# Refining a nanobody against DnaJ homolog subfamily C member 13

The target is DnaJ homolog subfamily C member 13 from Culex pipiens.

Target sequence: MASATAASAASGARENVDLECFLVTKHSWKGKYKRIFSIGSTGVSTYNLDKFDLTNRWQYNEVVSVLPNKSGNTAYEFVLNLRKDKKVDTIKLSSEYRSEILTSLLKYYKEFSDKPKHITVRTGSA

Starting nanobody, numbered sequentially: QVQLVESGGGLVQAEGSLRLSCLVSGDTFSRAFLGWYRQAPGKQREFVARIVLDVFTEYADSVRGRFTISKDNSKKTLYLQMGSLQPEDTAVYYCRLGFTASYWGQGTQVTVSS

Structure prediction before any mutation:
Amino acid sequence: MASATAASAASGARENVDLECFLVTKHSWKGKYKRIFSIGSTGVSTYNLDKFDLTNRWQYNEVVSVLPNKSGNTAYEFVLNLRKDKKVDTIKLSSEYRSEILTSLLKYYKEFSDKPKHITVRTGSA
Amino acid sequence: QVQLVESGGGLVQAEGSLRLSCLVSGDTFSRAFLGWYRQAPGKQREFVARIVLDVFTEYADSVRGRFTISKDNSKKTLYLQMGSLQPEDTAVYYCRLGFTASYWGQGTQVTVSS
């Protein structure tokens, strides 16, 4: 059967559609925060749980790597390495769905990038 | 690619009930932002209900207590159970995948007569 679904923003700049979300914990120097981590059609986003306010957004061309944390006793942790305004930042997250997150991110990056840059997304240990 | 197909609309008398369905094809259903919106003639499309990660639901104040959003992940189907229907609920009801920008279905007409 042919597709019947239409994208709502076909005529303008491509808008991000949130496609898969996961509950994650963001680890920062100020503490630990629950977030919705969303993998979308143009990049990744985080939202708070209260009213789903956007807390962060990165385009796929800003993502350098998404890797499981290799620091031993850091089960469920993964690291998002980002380049924005010529600076590289690191965001540490954890989720019981880490493997699914990493797998889905690789899938959607490949699906939605016309000319994907090299990006490192790994679903397991080295 | 994502495809959304609504069904279950129709004509119903006031105080009646309907259940809308939205079949979602593609791989994203269980972890998507999913919701129902509606558009009455001459009005802007408005939020009705949303479900995120099976557990986080929101309802518009105008439908809280009367409508229930739910989903069946195995059937990739989103539902809206509408009870205590009133003429002001008359609208085209749309299934939505996404939050800021979205994929939309084509809509299903619900008409509530007095």
């Amino acid at each position: 059967m042919a597709s019947a679904t239409a994208a709502s923003a076909a005529s303008g700049a491509r808008e991000n559609v949130d496609l898969e979300c996961f509950l994650v914990t963001k680890h920062s120097w100020k503490g630990k925060y629950k977030r919705i981590f969303s993998i979308g059609s143009t990049g990744v986003s985080t939202y708070n749980l209260d009213k789903f306010d956007l807390t962060n957004r990165w385009q796929y061309n800003e993502v350098v790597s998404v890797l499981p944390n290799k620091s031993g006793n850091t089960a469920y942790e993964f690291v998002l390495n980002l380049r924005k305004d010529k600076k590289v930042d690191t965001i540490k997250l954890s989720s019981e769905y880490r493997s699914e997150i990493l797998t889905s991110l690789l899938k959607y990056y490949k699906e939605f990038s016309d000319k994907p840059k090299h990006i490192t997304v790994r679903t397991g240990s080295a | 690619q994502v495809q959304l197909v609504e069904s279950g609309g129709g004509l119903v008398q006031a105080e009646g009930s309907l259940r809308l369905s939205c079949l979602v094809s593609g791989d994203t259903f269980s972890r998507a932002f999913l919701g129902w919106y509606r558009q009455a003639p001459g009005k802007q499309r408005e939020f009705v209900a949303r479900i995120v990660l099976d557990v986080f639901t929101e309802y518009a104040d105008s439908v809280r207590g009367r409508f229930t959003i739910s989903k069946d992940n195995s059937k990739k189907t989103l539902y809206l159970q509408m009870g205590s229907l009133q003429p002001e609920d008359t609208a085209v009801y749309y299934c939505r995948l996404g939050f800021t920008a979205s994929y939309w279905g084509q809509g299903t007409q619900v008409t509530v007569s007095s």

None of these binders has been made or tested, so every structure and binding effect is a prediction.

## Round 1: R31F

The thing to know about R31F is that it leaves predicted binding about the same. In the binder's CDR1 loop, R31 lies against target E20, C21, F22 and Y97 and forms a backbone hydrogen bond with C21. F31 finds no steady partner, but the pose shifts and binder S30 meets target D18 and L19, perhaps compensating. The starting nanobody remains the working design.

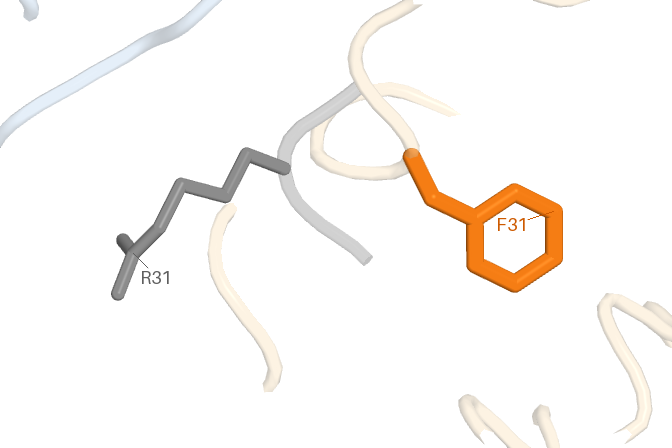
R31F with the old binder laid onto the new pose, old side chain gray and new orange; target residues, blue elsewhere, are too distant to draw. In every panel, a dashed line is a polar contact in that particular model; only those that persist from model to model count as bonds in the text.

## Round 2: F33D

A quick look at F33D: it seems to hurt predicted binding. F33 in CDR1 rests on target D18, C21 and Y47, whereas the variant cannot be placed reliably. Aspartate probably sacrifices aromatic packing while bringing a negative charge near D18.

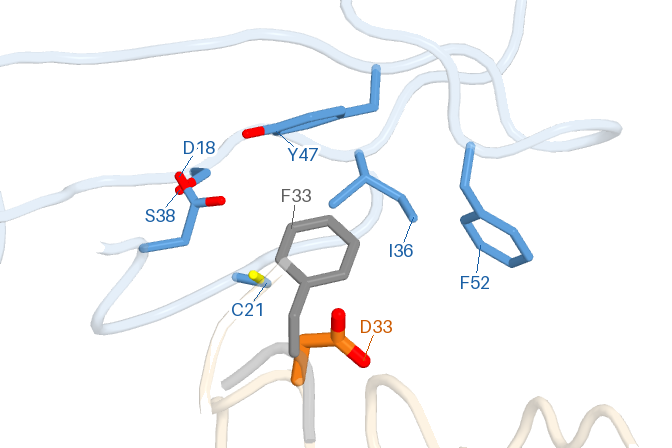
F33D with target D18, C21, I36, S38, Y47 and F52.

## Round 3: R31Q

Within the binder, R31Q decreases predicted affinity. No dependable pose emerges. Glutamine is shorter than arginine and uncharged, so it may cover target F22 and Y97 less well and lose an attraction to E20.

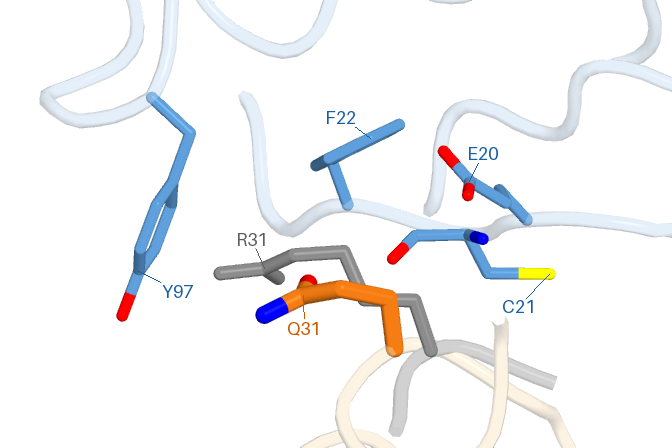
R31Q with target E20, C21, F22 and Y97.

## Round 4: R31S

In the R31S variant, predicted recognition of the target is poorer than in the working design. Its placement is uncertain, and serine is probably too short to span arginine's patch. Since phenylalanine is tolerated, bulk may matter more here than charge.

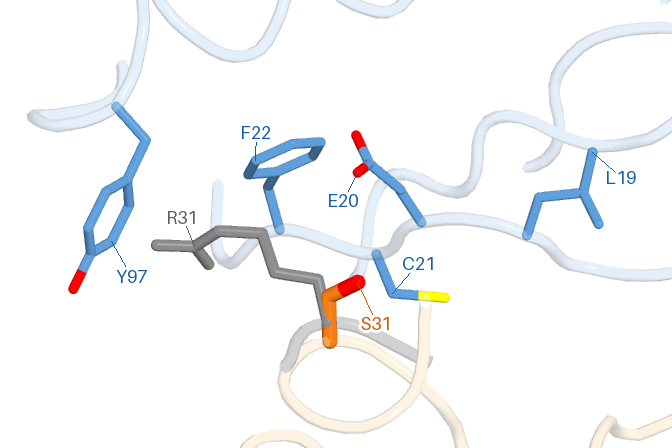
R31S with target L19, E20, C21, F22 and Y97.

## Round 5: S102D

The S102D variant's modelled grip is looser than before. S102 in CDR3 hydrogen-bonds through its backbone to target S8, and the variant has no clear binding mode. The added negative charge may be unwelcome near target E15.

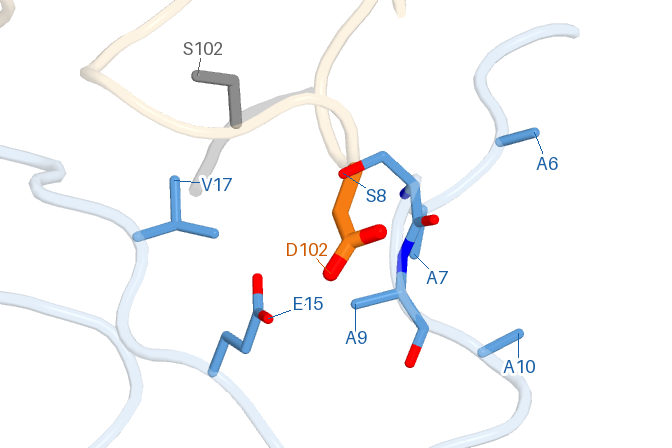
S102D laid onto the earlier pose, with target residues including S8, E15 and V17.

## Round 6: A32P

The point about A32P is that it weakens the predicted interaction. A32 in CDR1 only grazes target L19 and C21, yet the variant finds no convincing pose. Proline restricts the backbone and may misplace the flanking binder residues R31 and F33.

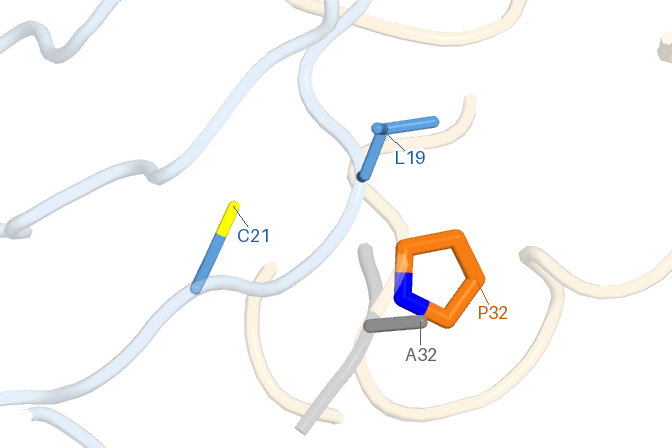
A32P with target L19 and C21.

## Round 7: F99I

In brief, F99I seems neutral for predicted binding. F99 in CDR3 leans on target Y47 and F52, while isoleucine keeps only Y47. Binder F33 and R50 pick up contact with F52, which may offset the loss. The working design keeps F99.

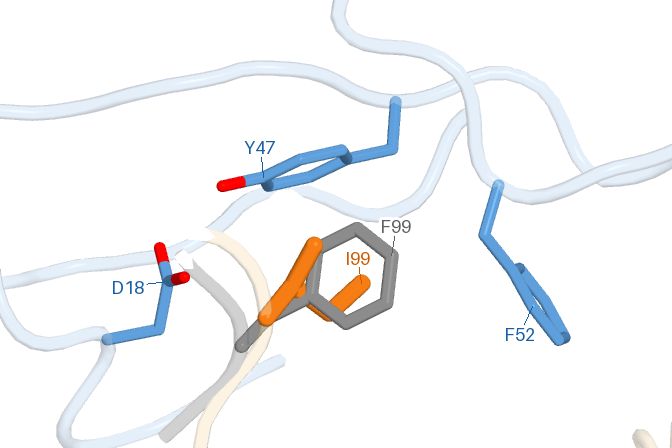
F99I with target D18, Y47 and F52.

## Round 8: L53I

The L53I replacement hardly alters the binder's computed affinity. L53 in CDR2 covers target strand residues C21, F22 and L23, but isoleucine reaches only C21. Binder R31 also stops packing against C21, while F33 gains target I36, possibly balancing the losses. Leucine stays.

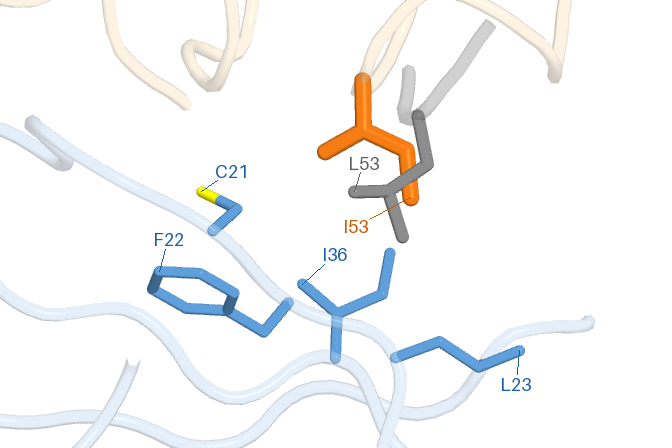
L53I with target C21, F22, L23 and I36.

## Round 9: A32V

In the A32V variant, predicted recognition roughly equals that of the working design. Valine brushes target L19 and loses alanine's light touch on C21. The pose shifts in what looks like an even trade: among other changes, binder D27 loses its salt bridge to target K107, and binder F99 gains a backbone hydrogen bond to target D18. Alanine stays.

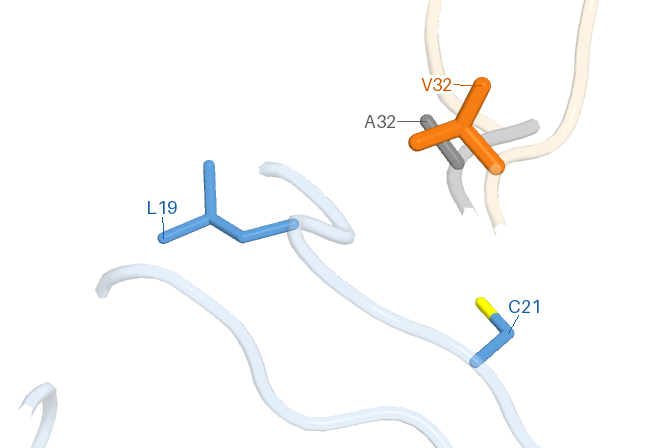
A32V with target L19 and C21.

## Round 10: A101I

The A101I variant's predicted hold on the target is looser than before. A101 in CDR3 sits against target E15, and with isoleucine the complex is poorly defined. A bulky hydrophobic group may fit badly beside this polar loop.

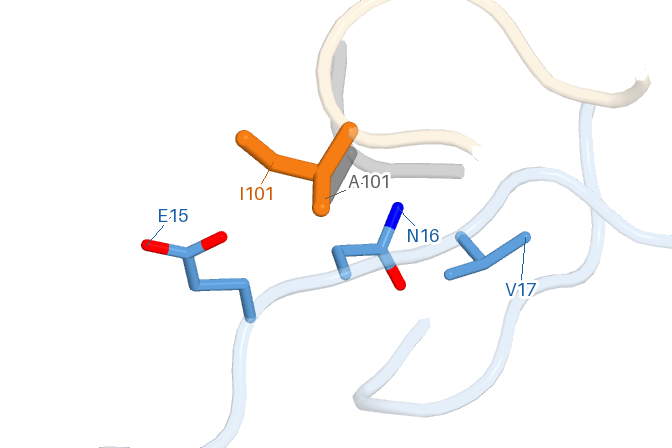
A101I with target E15, N16 and V17.

## Round 11: T28A

The thing to know about T28A is that it leaves the modelled interaction about as strong. T28 in CDR1 touches target L19, E20 and Y108. Alanine retains only L19, suggesting that the other contacts add little. The working design is still the starting sequence.

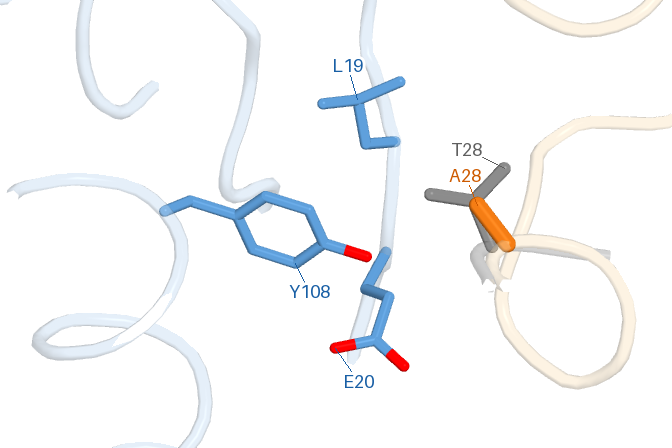
T28A with target L19, E20 and Y108.

## Round 12: V52S

A quick look at V52S: it seems to hurt computed binding. V52 in the binder's CDR2 meets the ring of target F52, and the variant has no trustworthy pose. Small, polar serine is probably a poor partner for that ring.

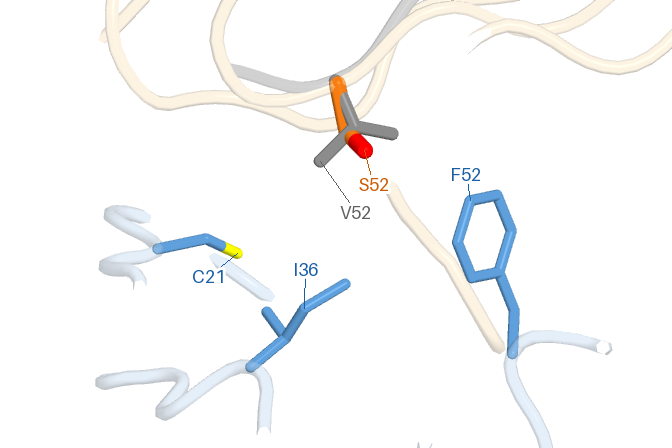
V52S with target C21, I36 and F52.

## Round 13: F99L

Within the binder, F99L greatly increases predicted affinity. Leucine keeps target Y47 and releases F52, while binder R50 gains target F52 and binder F56 gains target L23. A smaller side chain may let CDR2 settle closer. Isoleucine keeps the same direct contact without the benefit, so shape probably matters too, though the contacts do not fully explain the gap. F99L enters the working design.

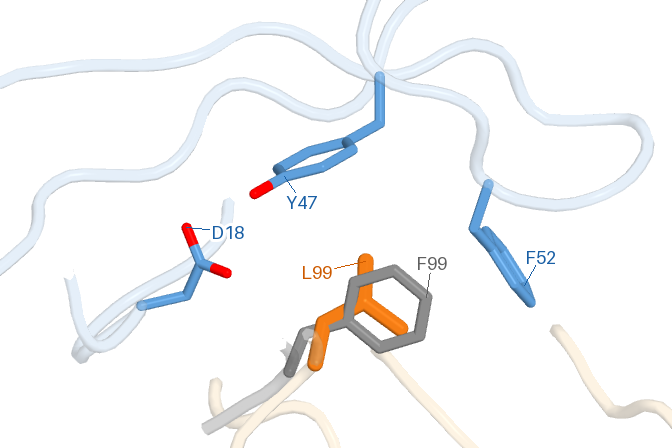
F99L with target D18, Y47 and F52.

## Round 14: S102G

In the S102G variant, predicted recognition is greatly improved over the working design. With L99 present, serine and glycine both merely skim target V17. The pose shifts, and binder T100 loses a hydrogen bond to the backbone of target N16. These contacts do not explain the gain; glycine may let CDR3 adopt a more comfortable shape. S102G is carried forward with F99L.

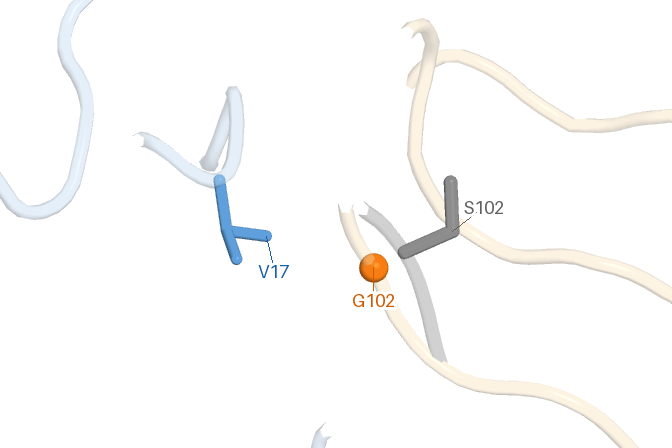
S102G with target V17.

## Round 15: E58Q

The E58Q variant's predicted grip is about as tight as before. E58 in CDR2 lies against target K51 and F52. In a shifted pose, glutamine keeps F52 alone and binder F33 gains target I36. A negative charge near K51 appears dispensable, but the replacement is not kept.

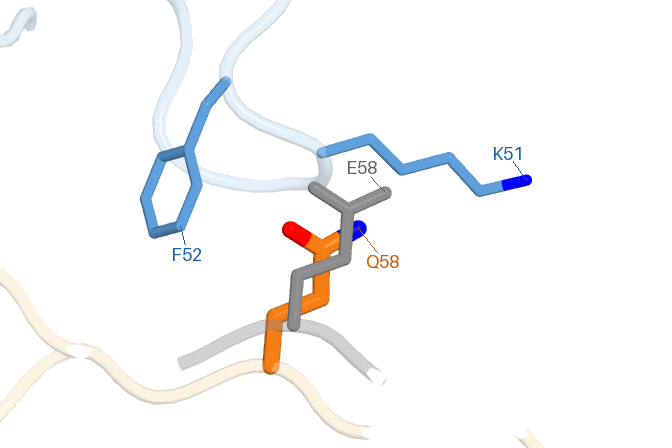
E58Q with target K51 and F52.

## Round 16: R50L

The point about R50L is that it leaves predicted binding essentially alone. Although the pose moves, both side chains at this CDR2 position press against target F52, suggesting that nonpolar contact matters more than charge. Arginine stays.

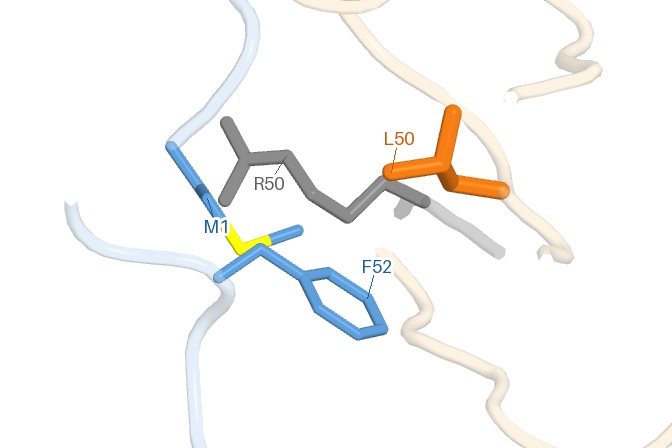
R50L with target M1 and F52.

## Round 17: G102V

In brief, G102V seems to hurt predicted binding badly. Glycine hardly reaches target V17, yet valine leaves the complex without a reliable arrangement. Taken with serine and aspartate, this suggests that the position favors minimal bulk or backbone freedom.

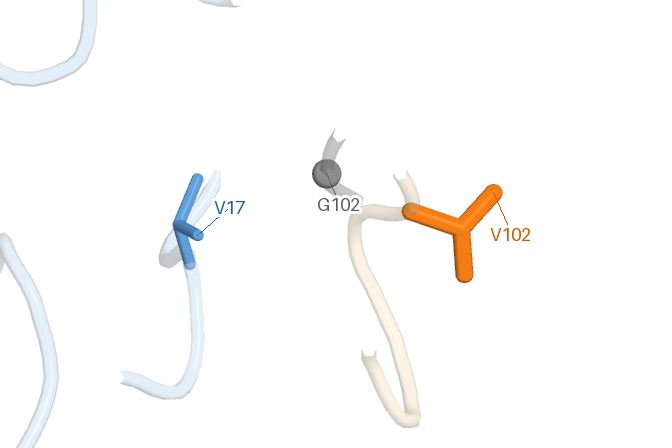
G102V with target V17.

## Round 18: F33Y

Within the binder, F33Y sharply decreases expected affinity. F33 now nestles among target D18, C21, Y47 and F52, and the variant cannot be positioned with confidence. Tyrosine adds only a hydroxyl, which may lack room or a hydrogen-bonding partner here.

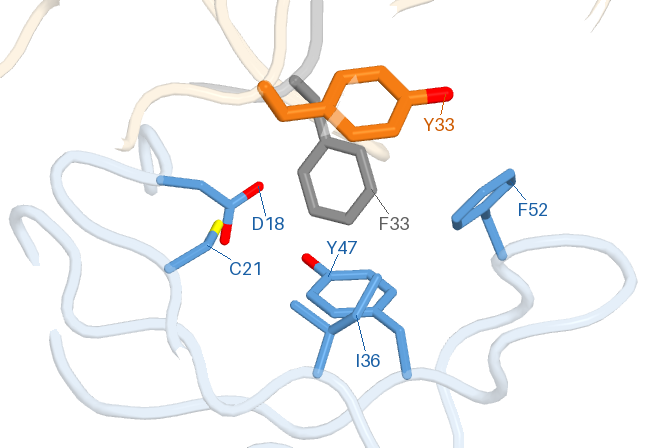
F33Y with target D18, C21, I36, Y47 and F52.

## The resulting design: F99L and S102G

The best design carries F99L and S102G. It has a confidently modelled interface and is predicted to bind far better than the start.

Final sequence: QVQLVESGGGLVQAEGSLRLSCLVSGDTFSRAFLGWYRQAPGKQREFVARIVLDVFTEYADSVRGRFTISKDNSKKTLYLQMGSLQPEDTAVYYCRLGLTAGYWGQGTQVTVSS

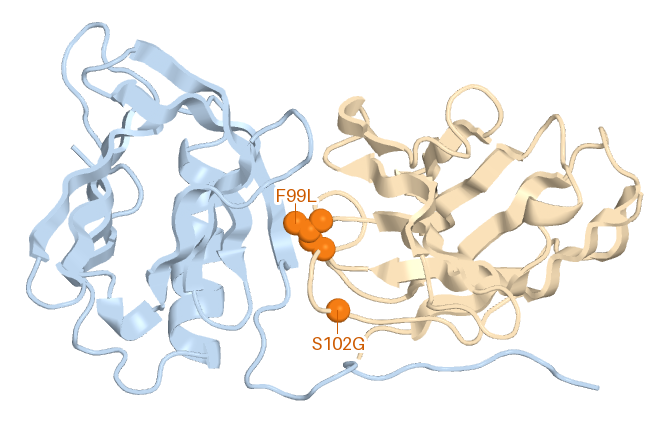
The whole final complex, target pale blue and binder pale orange, with the changed positions as orange spheres.

## What this target wants from a binder

The predictions favor closely fitted, largely hydrophobic coverage of target C21, F22, L23, Y47 and F52. In the binder's CDR1, that means phenylalanine at 33 and a large residue at 31, where arginine spans target E20, C21, F22 and Y97. CDR2 supplies nonpolar V52, L53 and F56, while R50 and E58 border target F52 and can each lose their charge at little predicted cost.

The predicted gains come from smaller residues in CDR3: leucine at 99 against target Y47 and, in the final pose, F52, together with glycine at 102. Alanine suits 101 better than isoleucine does.

The predictions argue against aspartate or tyrosine at binder position 33, glutamine or serine at 31, proline at 32, serine at 52, and added bulk at 101 or 102.